# Reading a nanobody interface with a DsrE family protein

The target, a DsrE family protein from Thermococcaceae: MVKALVIISSEDEKALVGFMWATNALKYKWVEDVEVILFGPIERNIAEGDRKFLQWIEKLRELGKLPLSCKRIAEDGGFAVKLEKYTRVEYVGKIIADYLEKGYVPMTF

The starting nanobody: EVQLVESGGGVVQPGRSLRLSCAASGFLFRNYGMHWVRQAPGKGLEWIGNIFNPRNIEYNPSLKSLVTISRDDSTNTLYLQMNSLRAEDTAIYYCARDSYTGKGYIDDLDYWGKGTLVTVSS

Folding the sequences together gives this model.
Amino acid sequence: MVKALVIISSEDEKALVGFMWATNALKYKWVEDVEVILFGPIERNIAEGDRKFLQWIEKLRELGKLPLSCKRIAEDGGFAVKLEKYTRVEYVGKIIADYLEKGYVPMTF
Amino acid sequence: EVQLVESGGGVVQPGRSLRLSCAASGFLFRNYGMHWVRQAPGKGLEWIGNIFNPRNIEYNPSLKSLVTISRDDSTNTLYLQMNSLRAEDTAIYYCARDSYTGKGYIDDLDYWGKGTLVTVSS
Repeated sequence: MVKALVIISSEDEKALVGFMWATNALKYKWVEDVEVILFGPIERNIAEGDRKFLQWIEKLRELGKLPLSCKRIAEDGGFAVKLEKYTRVEYVGKIIADYLEKGYVPMTF
Repeated sequence: EVQLVESGGGVVQPGRSLRLSCAASGFLFRNYGMHWVRQAPGKGLEWIGNIFNPRNIEYNPSLKSLVTISRDDSTNTLYLQMNSLRAEDTAIYYCARDSYTGKGYIDDLDYWGKGTLVTVSS
């Protein structure tokens, strides 16, 4: 069974597709596991409280799969504290590598 | 099953301090914001404050100087420290979980404890 690493970077409809796929894949057990990383422009939208993305984070939270956000981008943008309200915020470079070593298949949106 | 259990209430003299605890189970405590609310006899609910993490803590402005909210994610416990207690602080104190609906403070709370009574009297 596949383990997926869903990396969401965009701030448009692609991001919504990534959230939708990750949530449904967990809910309907299409794959063994999904982990979600927010890595790019989307992080500011989350920090600013954009409800179209936050509704998906709420669903992932209920499924026990709260997304990890990139700390570097959040610090560089000055919104790390706000982002911590909604997601975990970590330096994700090594974390991504660790998931790949565990056999997670990366998918980018 | 989500459960929240408050403890630490009781009778205390004015001017004393009291720390309330809220033990959480049945959910990933570290992933949720938590709130304290109180209800004085014959009054409506009064929001005390919340904590999402050490850098995201909010207080009711009227109570900010009197209370401190903290949490220990390793023990799934929420705390309320109250100082310089007064008779008007007599109330049932509830902990509650944020549902992230965006409705605001009390309207965002999906699960509540049964409360713990604090009586401040001579």

The target site is mostly helical, mixing charged residues (R51, E58, R61, E62, E84, K85, R88) with hydrophobic and aromatic ones (L54, I57, L66, V81, Y86). All structures and binding outcomes here are computed, not measured.

Numbering runs sequentially along each chain, without an antibody scheme. Edited residues belong to the binder, and their contact partners to the target. Each mutant is built on and compared with the reference, the best design so far.

## Mutant 1

The edits are L to T at position 28, N to V at 31 and N to F at 56. L28 touches G64, N31 meets R61, L66 and R88, and N56 meets V81 and K85. Is the predicted effect harmful or helpful?

Result: Neither, apparently, so the start remains the reference. T28 still touches G64. V31 and F56 add packing but lose hydrogen bonds to R88 and the V81 backbone, perhaps an even trade.

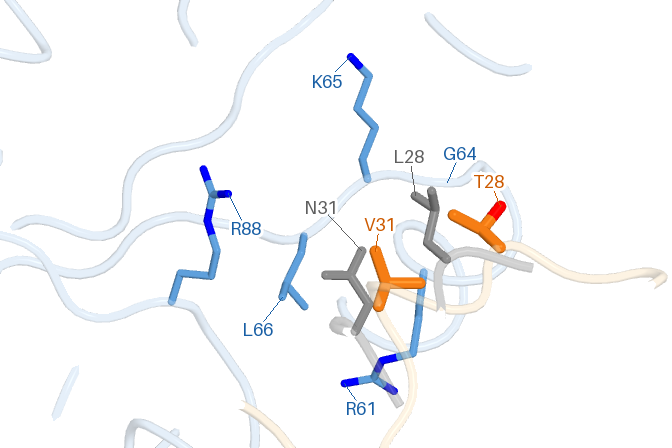
Edits at 28 and 31 near target R61, G64 and R88, with old side chains gray, new ones orange and target residues blue. Only one of the repeated predictions is pictured each time, with dashes for its possible hydrogen bonds; the description keeps to bonds found in a majority of the models.

## Mutant 2

F to R at position 52 and N to H at 53 replace residues that rest on K85 and hydrogen-bond to the E84 backbone, respectively. Is predicted binding up, down or flat?

Result: Down. No reliable pose emerges, but K85 may repel the arginine.

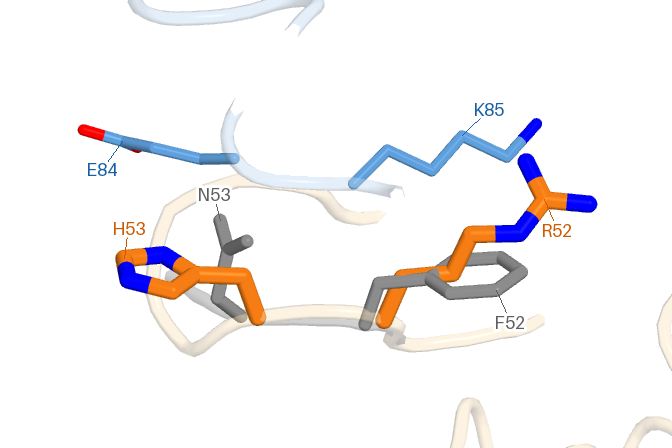
Edits at 52 and 53, overlaid on the reference pose beside target E84 and K85.

## Mutant 3

Take L to H at position 28, Y to R at 32 and N to G at 53. The old residues touch G64, R61 and E84, respectively. Is modelled binding stronger or weaker?

Result: Much weaker. The binder's placement is uncertain, though an arginine facing target R61 could contribute.

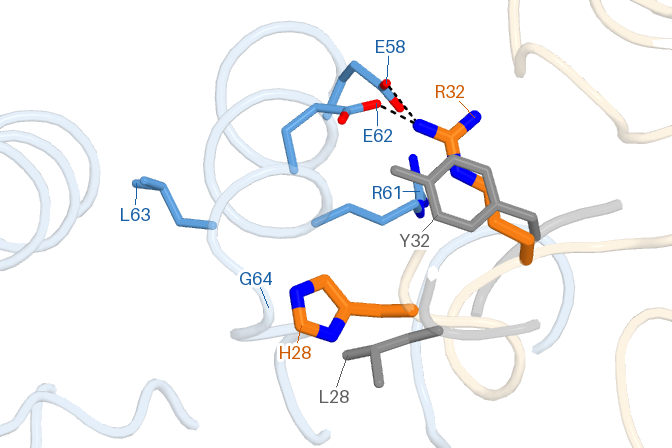
Edits at 28 and 32 near target R61 and G64.

## Mutant 4

Y to I at position 100 accompanies G to S at 102. Y100 lies against E58 and R61 and makes a backbone hydrogen bond with R51, while G102 has no lasting contact. Would the modelled binder hold on more firmly?

Result: Yes, and this becomes the reference. I100 reaches L54 and Y86 as well as E58 and R61, S102 grazes R51, and binder S99 gains a hydrogen bond to E58. Better hydrophobic packing plausibly helps, though neither edit is tested alone.

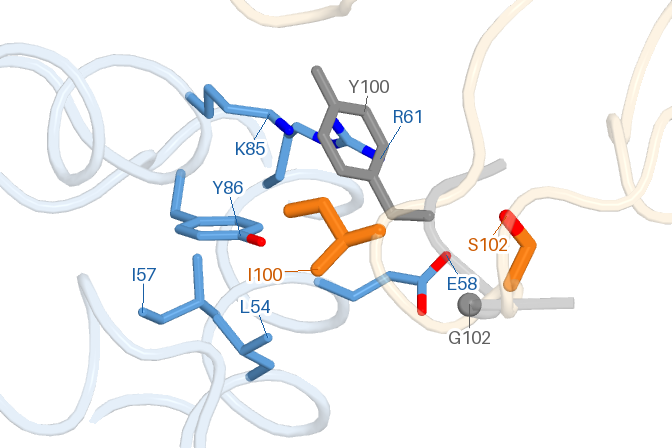
Edits at 100 and 102 with target L54, E58, R61 and Y86.

## Mutant 5

L to I at position 28 alters a residue that starts out against G64, and S to W at 99 replaces a hydrogen-bond partner of E58. Do these edits favor or disfavor predicted binding?

Result: They strongly disfavor it. No dependable pose results; tryptophan may fit poorly beside E58.

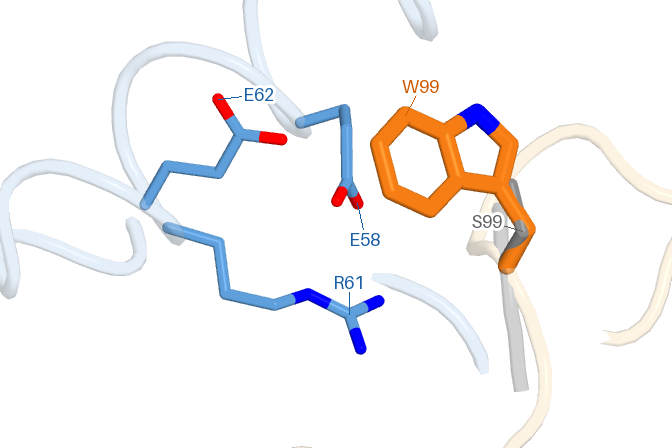
S to W at position 99 near target E58, R61 and E62.

## Mutant 6

Next come I to E at position 100 and S to D at 102. I100 sits among L54, E58, R61 and Y86, and S102 brushes R51. Is the expected effect harmful or helpful?

Result: Very harmful, apparently. The contacts are unresolved, but a carboxylate probably suits neither the hydrophobic patch nor target E58.

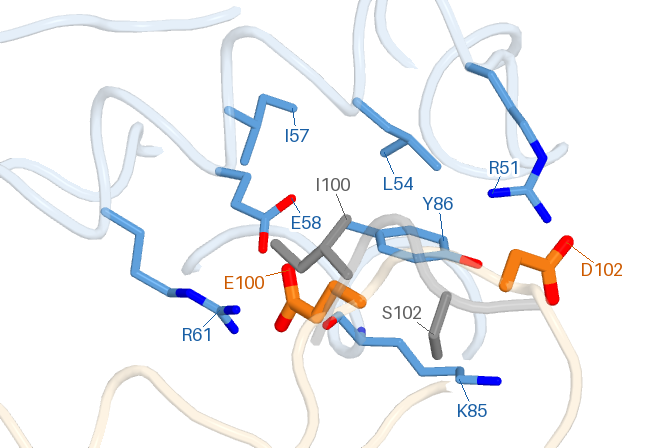
Edits at 100 and 102, overlaid on the reference pose near target R51, E58 and Y86.

## Mutant 7

The edits are I to L at position 100, T to L at 101 and K to E at 103. I100 occupies the patch around Y86, T101 meets R51, Q55 and E58, and K103 faces the like-charged R51. Is computed binding up, down or flat?

Result: Flat, so the reference stands. L100 exchanges L54 for I57. E103 forms a salt bridge with R51, while L101 loses threonine's hydrogen bond to E58, and these effects may cancel.

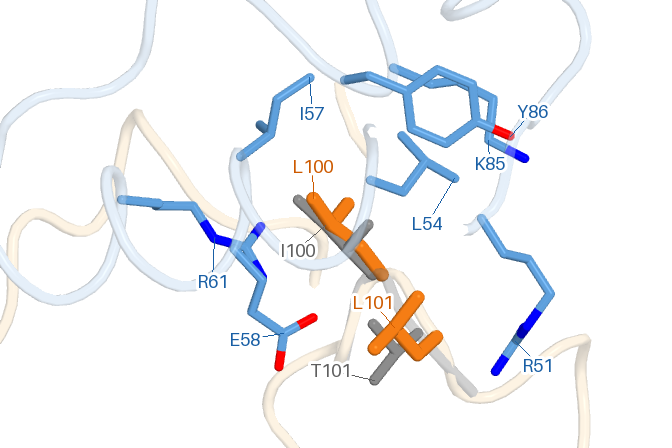
Edits at 100 and 101 near target R51, L54, I57 and E58.

## Mutant 8

Consider R to D at position 30, N to M at 56 and S to E at 102. R30 lies near R88, N56 touches K85 and hydrogen-bonds to the V81 backbone, and S102 skims R51. Is predicted binding stronger or weaker?

Result: Far weaker. Both new charges look complementary on paper, and without a trustworthy pose the loss is unexplained.

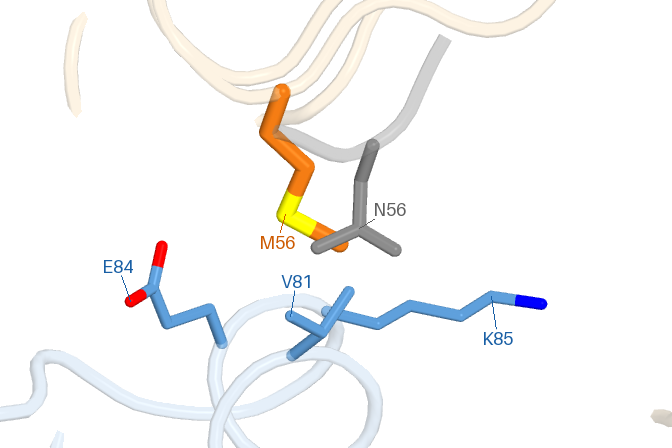
N to M at position 56 near target V81, E84 and K85.

## Mutant 9

Y to W at position 32 comes with N to R at 53. Y32 leans on R61, and N53 lightly contacts E84. Should we expect a firmer hold?

Result: No, a much looser one is predicted. The geometry is uncertain, but the larger side chains may crowd the interface.

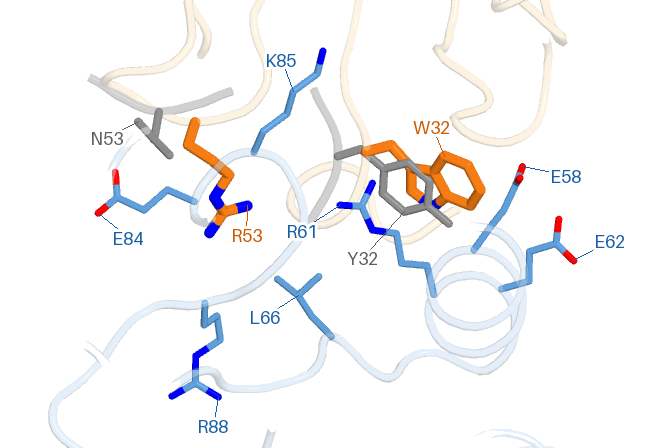
Edits at 32 and 53 near target R61 and E84.

## Mutant 10

Y to D at position 32 replaces the ring against R61, and T to K at 101 replaces a residue hydrogen-bonded to R51 and E58. Does this favor or disfavor modelled binding?

Result: It heavily disfavors it, leaving no clear pose. Opposite charges seem a poor substitute for the existing fit.

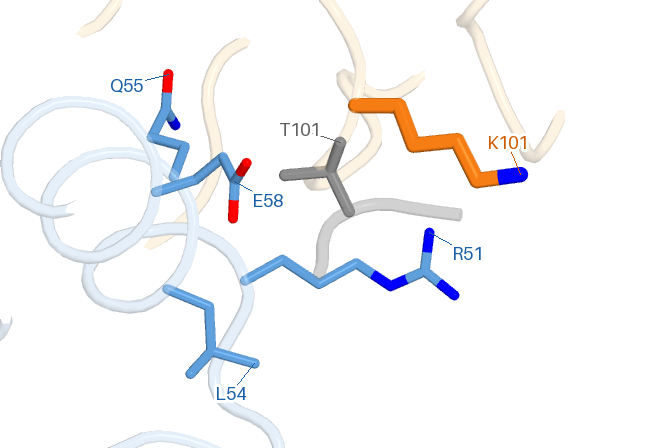
T to K at position 101 near target R51, Q55 and E58.

## Mutant 11

The edits are F to D at position 52 and R to Q at 97. F52 rests on K85, and R97 forms a salt bridge with E62. Is the computed effect harmful or helpful?

Result: Very harmful, apparently. New contacts cannot be assigned; losing either the ring or the salt bridge could be responsible.

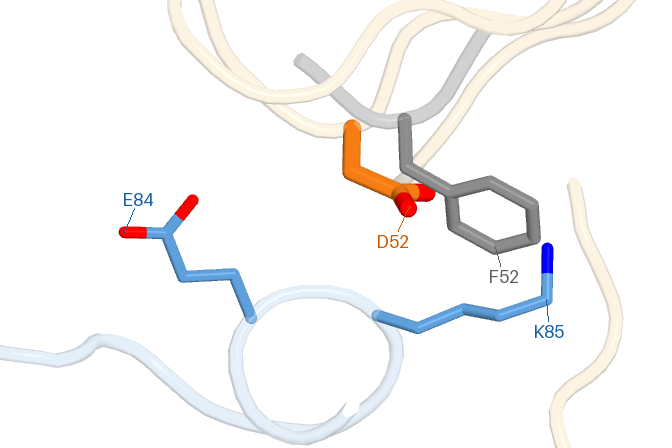
F to D at position 52 beside target E84 and K85.

## Mutant 12

R to Y at position 97 and S to W at 99 replace the partners of E62 and E58, respectively. Is expected binding up, down or flat?

Result: Sharply down, with no settled pose. Bulky aromatics probably serve these glutamates poorly, consistent with mutant 5.

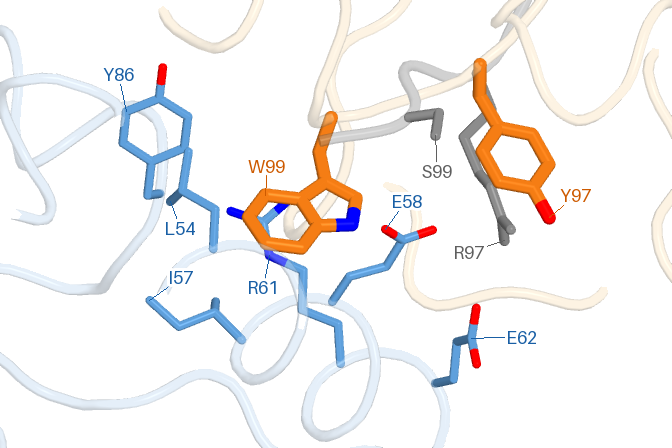
Edits at 97 and 99 near target E58, R61 and E62.

## Mutant 13

Y to R at position 32 accompanies T to D at 101. Y32 contacts R61, and T101 contacts R51, Q55 and E58. Is computed binding stronger or weaker?

Result: Much weaker. Placement is unreliable. Both edits could bring like charges together, but the reverse charges also fare badly in mutant 10, suggesting that the original fit matters.

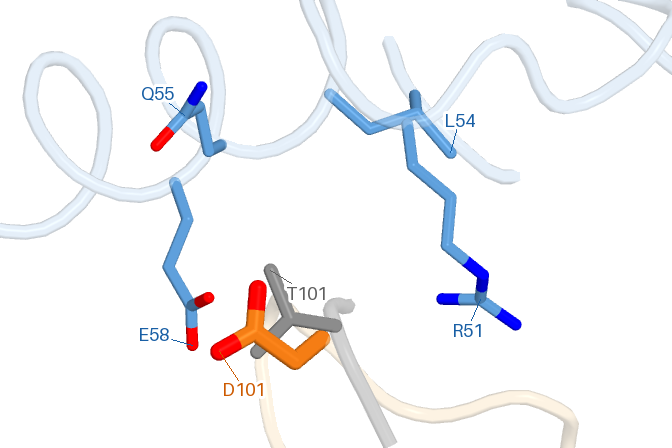
T to D at position 101, overlaid on the reference pose near target R51 and E58.

## Mutant 14

S to R at position 99 comes with Y to P at 105. S99 hydrogen-bonds to E58, and Y105 has no stable partner. Would the modelled binder grip more firmly?

Result: Yes, and both edits enter the reference. R99 forms a salt bridge with E58, and binder I100 gains contact with I57. Charge pairing likely helps, although P105, still without a partner, might shape the loop.

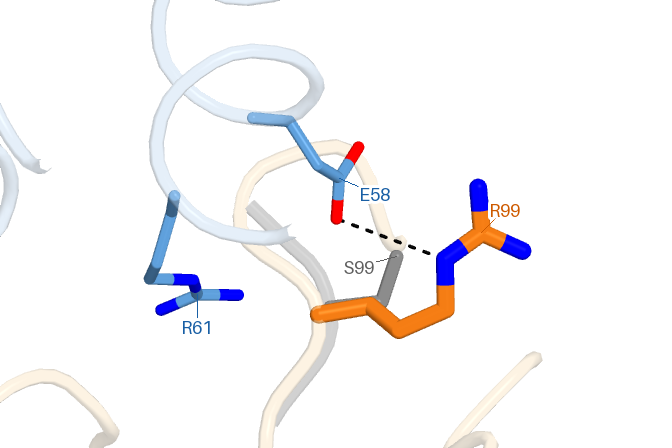
S to R at position 99 beside target E58 and R61.

## Mutant 15

Take R to S at position 99 and I to F at 100. R99 pairs with E58, and I100 touches L54, I57, E58, R61 and Y86. Does this favor or disfavor predicted binding?

Result: It strongly disfavors it. F100 keeps most of the packing, but S99 only grazes E58 and R61, and binder T101 loses its hydrogen bond to E58. Poorer anchoring at E58 is a plausible cause.

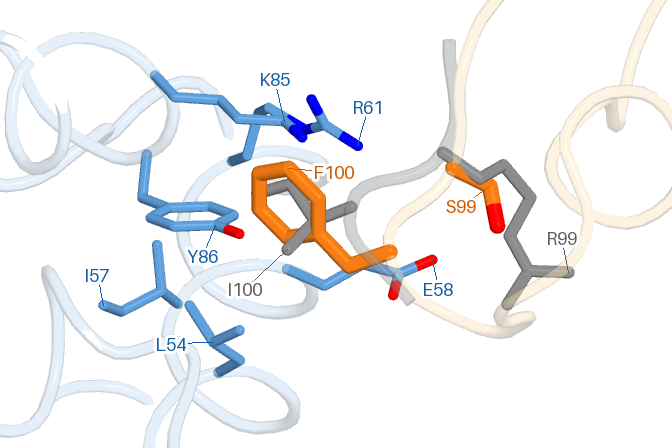
Edits at 99 and 100 near target I57, E58, R61 and Y86.

## Mutant 16

Y to W at position 32 and T to N at 101 alter the ring against R61 and the residue meeting Q55 and E58. Is the predicted effect harmful or helpful?

Result: Very harmful, apparently, with no credible pose. Both edits keep their chemical class, so shape may matter at one or both positions.

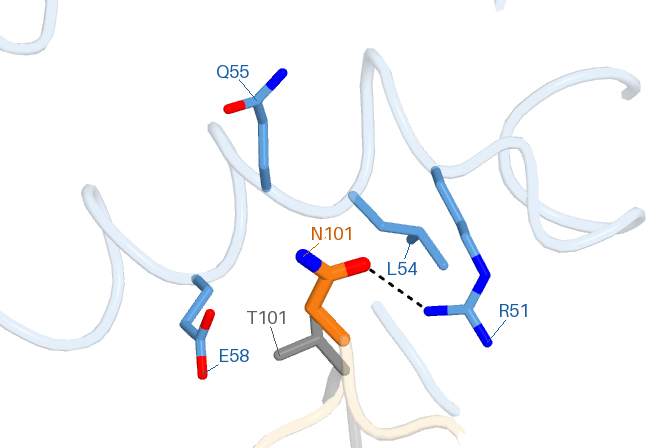
T to N at position 101 near target Q55 and E58.

## Mutant 17

N to I at position 56 accompanies R to Q at 99. N56 touches K85 and hydrogen-bonds to the V81 backbone, while R99 pairs with E58. Is modelled binding up, down or flat?

Result: Down. I56 lies against V81, E84 and K85 without the hydrogen bond, and Q99 scarcely reaches the target. The lost polar contacts seem to outweigh a new salt bridge between the binder's own E58 and target K85.

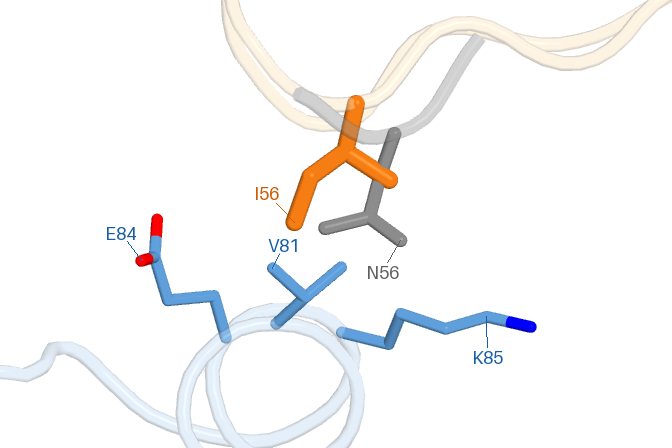
N to I at position 56 near target V81, E84 and K85.

## Mutant 18

The edits are I to F at position 100, D to G at 107 and D to P at 110. I100 touches L54, I57, E58, R61 and Y86, while neither aspartate has a steady partner. Is predicted binding stronger or weaker?

Result: Stronger, making this the reference. F100 keeps those neighbors except L54, which binder T101 now touches. F100 also appears in mutant 15, so the difference may lie in retaining R99 or in the loop's altered shape and charge.

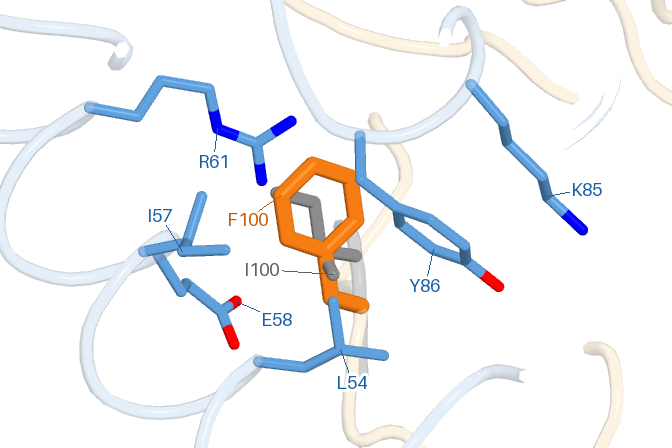
I to F at position 100 among target I57, E58, R61 and Y86.

## The overall best design

Mutant 18 has far better predicted binding than the start and carries R99, F100, S102, P105, G107 and P110.

Its sequence: EVQLVESGGGVVQPGRSLRLSCAASGFLFRNYGMHWVRQAPGKGLEWIGNIFNPRNIEYNPSLKSLVTISRDDSTNTLYLQMNSLRAEDTAIYYCARDRFTSKGPIGDLPYWGKGTLVTVSS

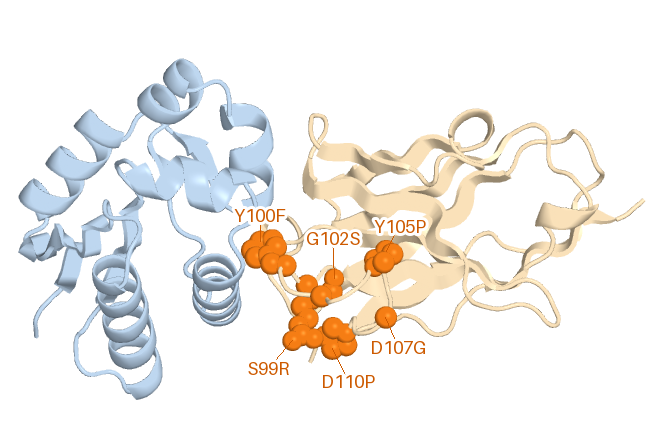
The final complex, with the target pale blue, the binder pale orange and side chains that differ from the start as orange spheres.

## What this target wants

Because edits come in groups, these preferences are inferences. In CDR3, the predictions favor a hydrophobic side chain at position 100, against target I57, R61 and Y86, and threonine at 101, hydrogen-bonded to target E58. They also favor arginines at 97 and 99, although their salt bridges to target E62 and E58 in earlier references are not clear in the final model.

In CDR1 and CDR2, they favor keeping binder N31 and Y32 against target R61, the ring at 52 against K85, the arginine at 55 paired with E84, and the asparagines at 53 and 56 bonded to the target backbone.

They disfavor designs with tryptophan at 32 or 99, an acid at 100, or a charge at 32, 52 or 101, even where an opposite charge lies nearby on the target.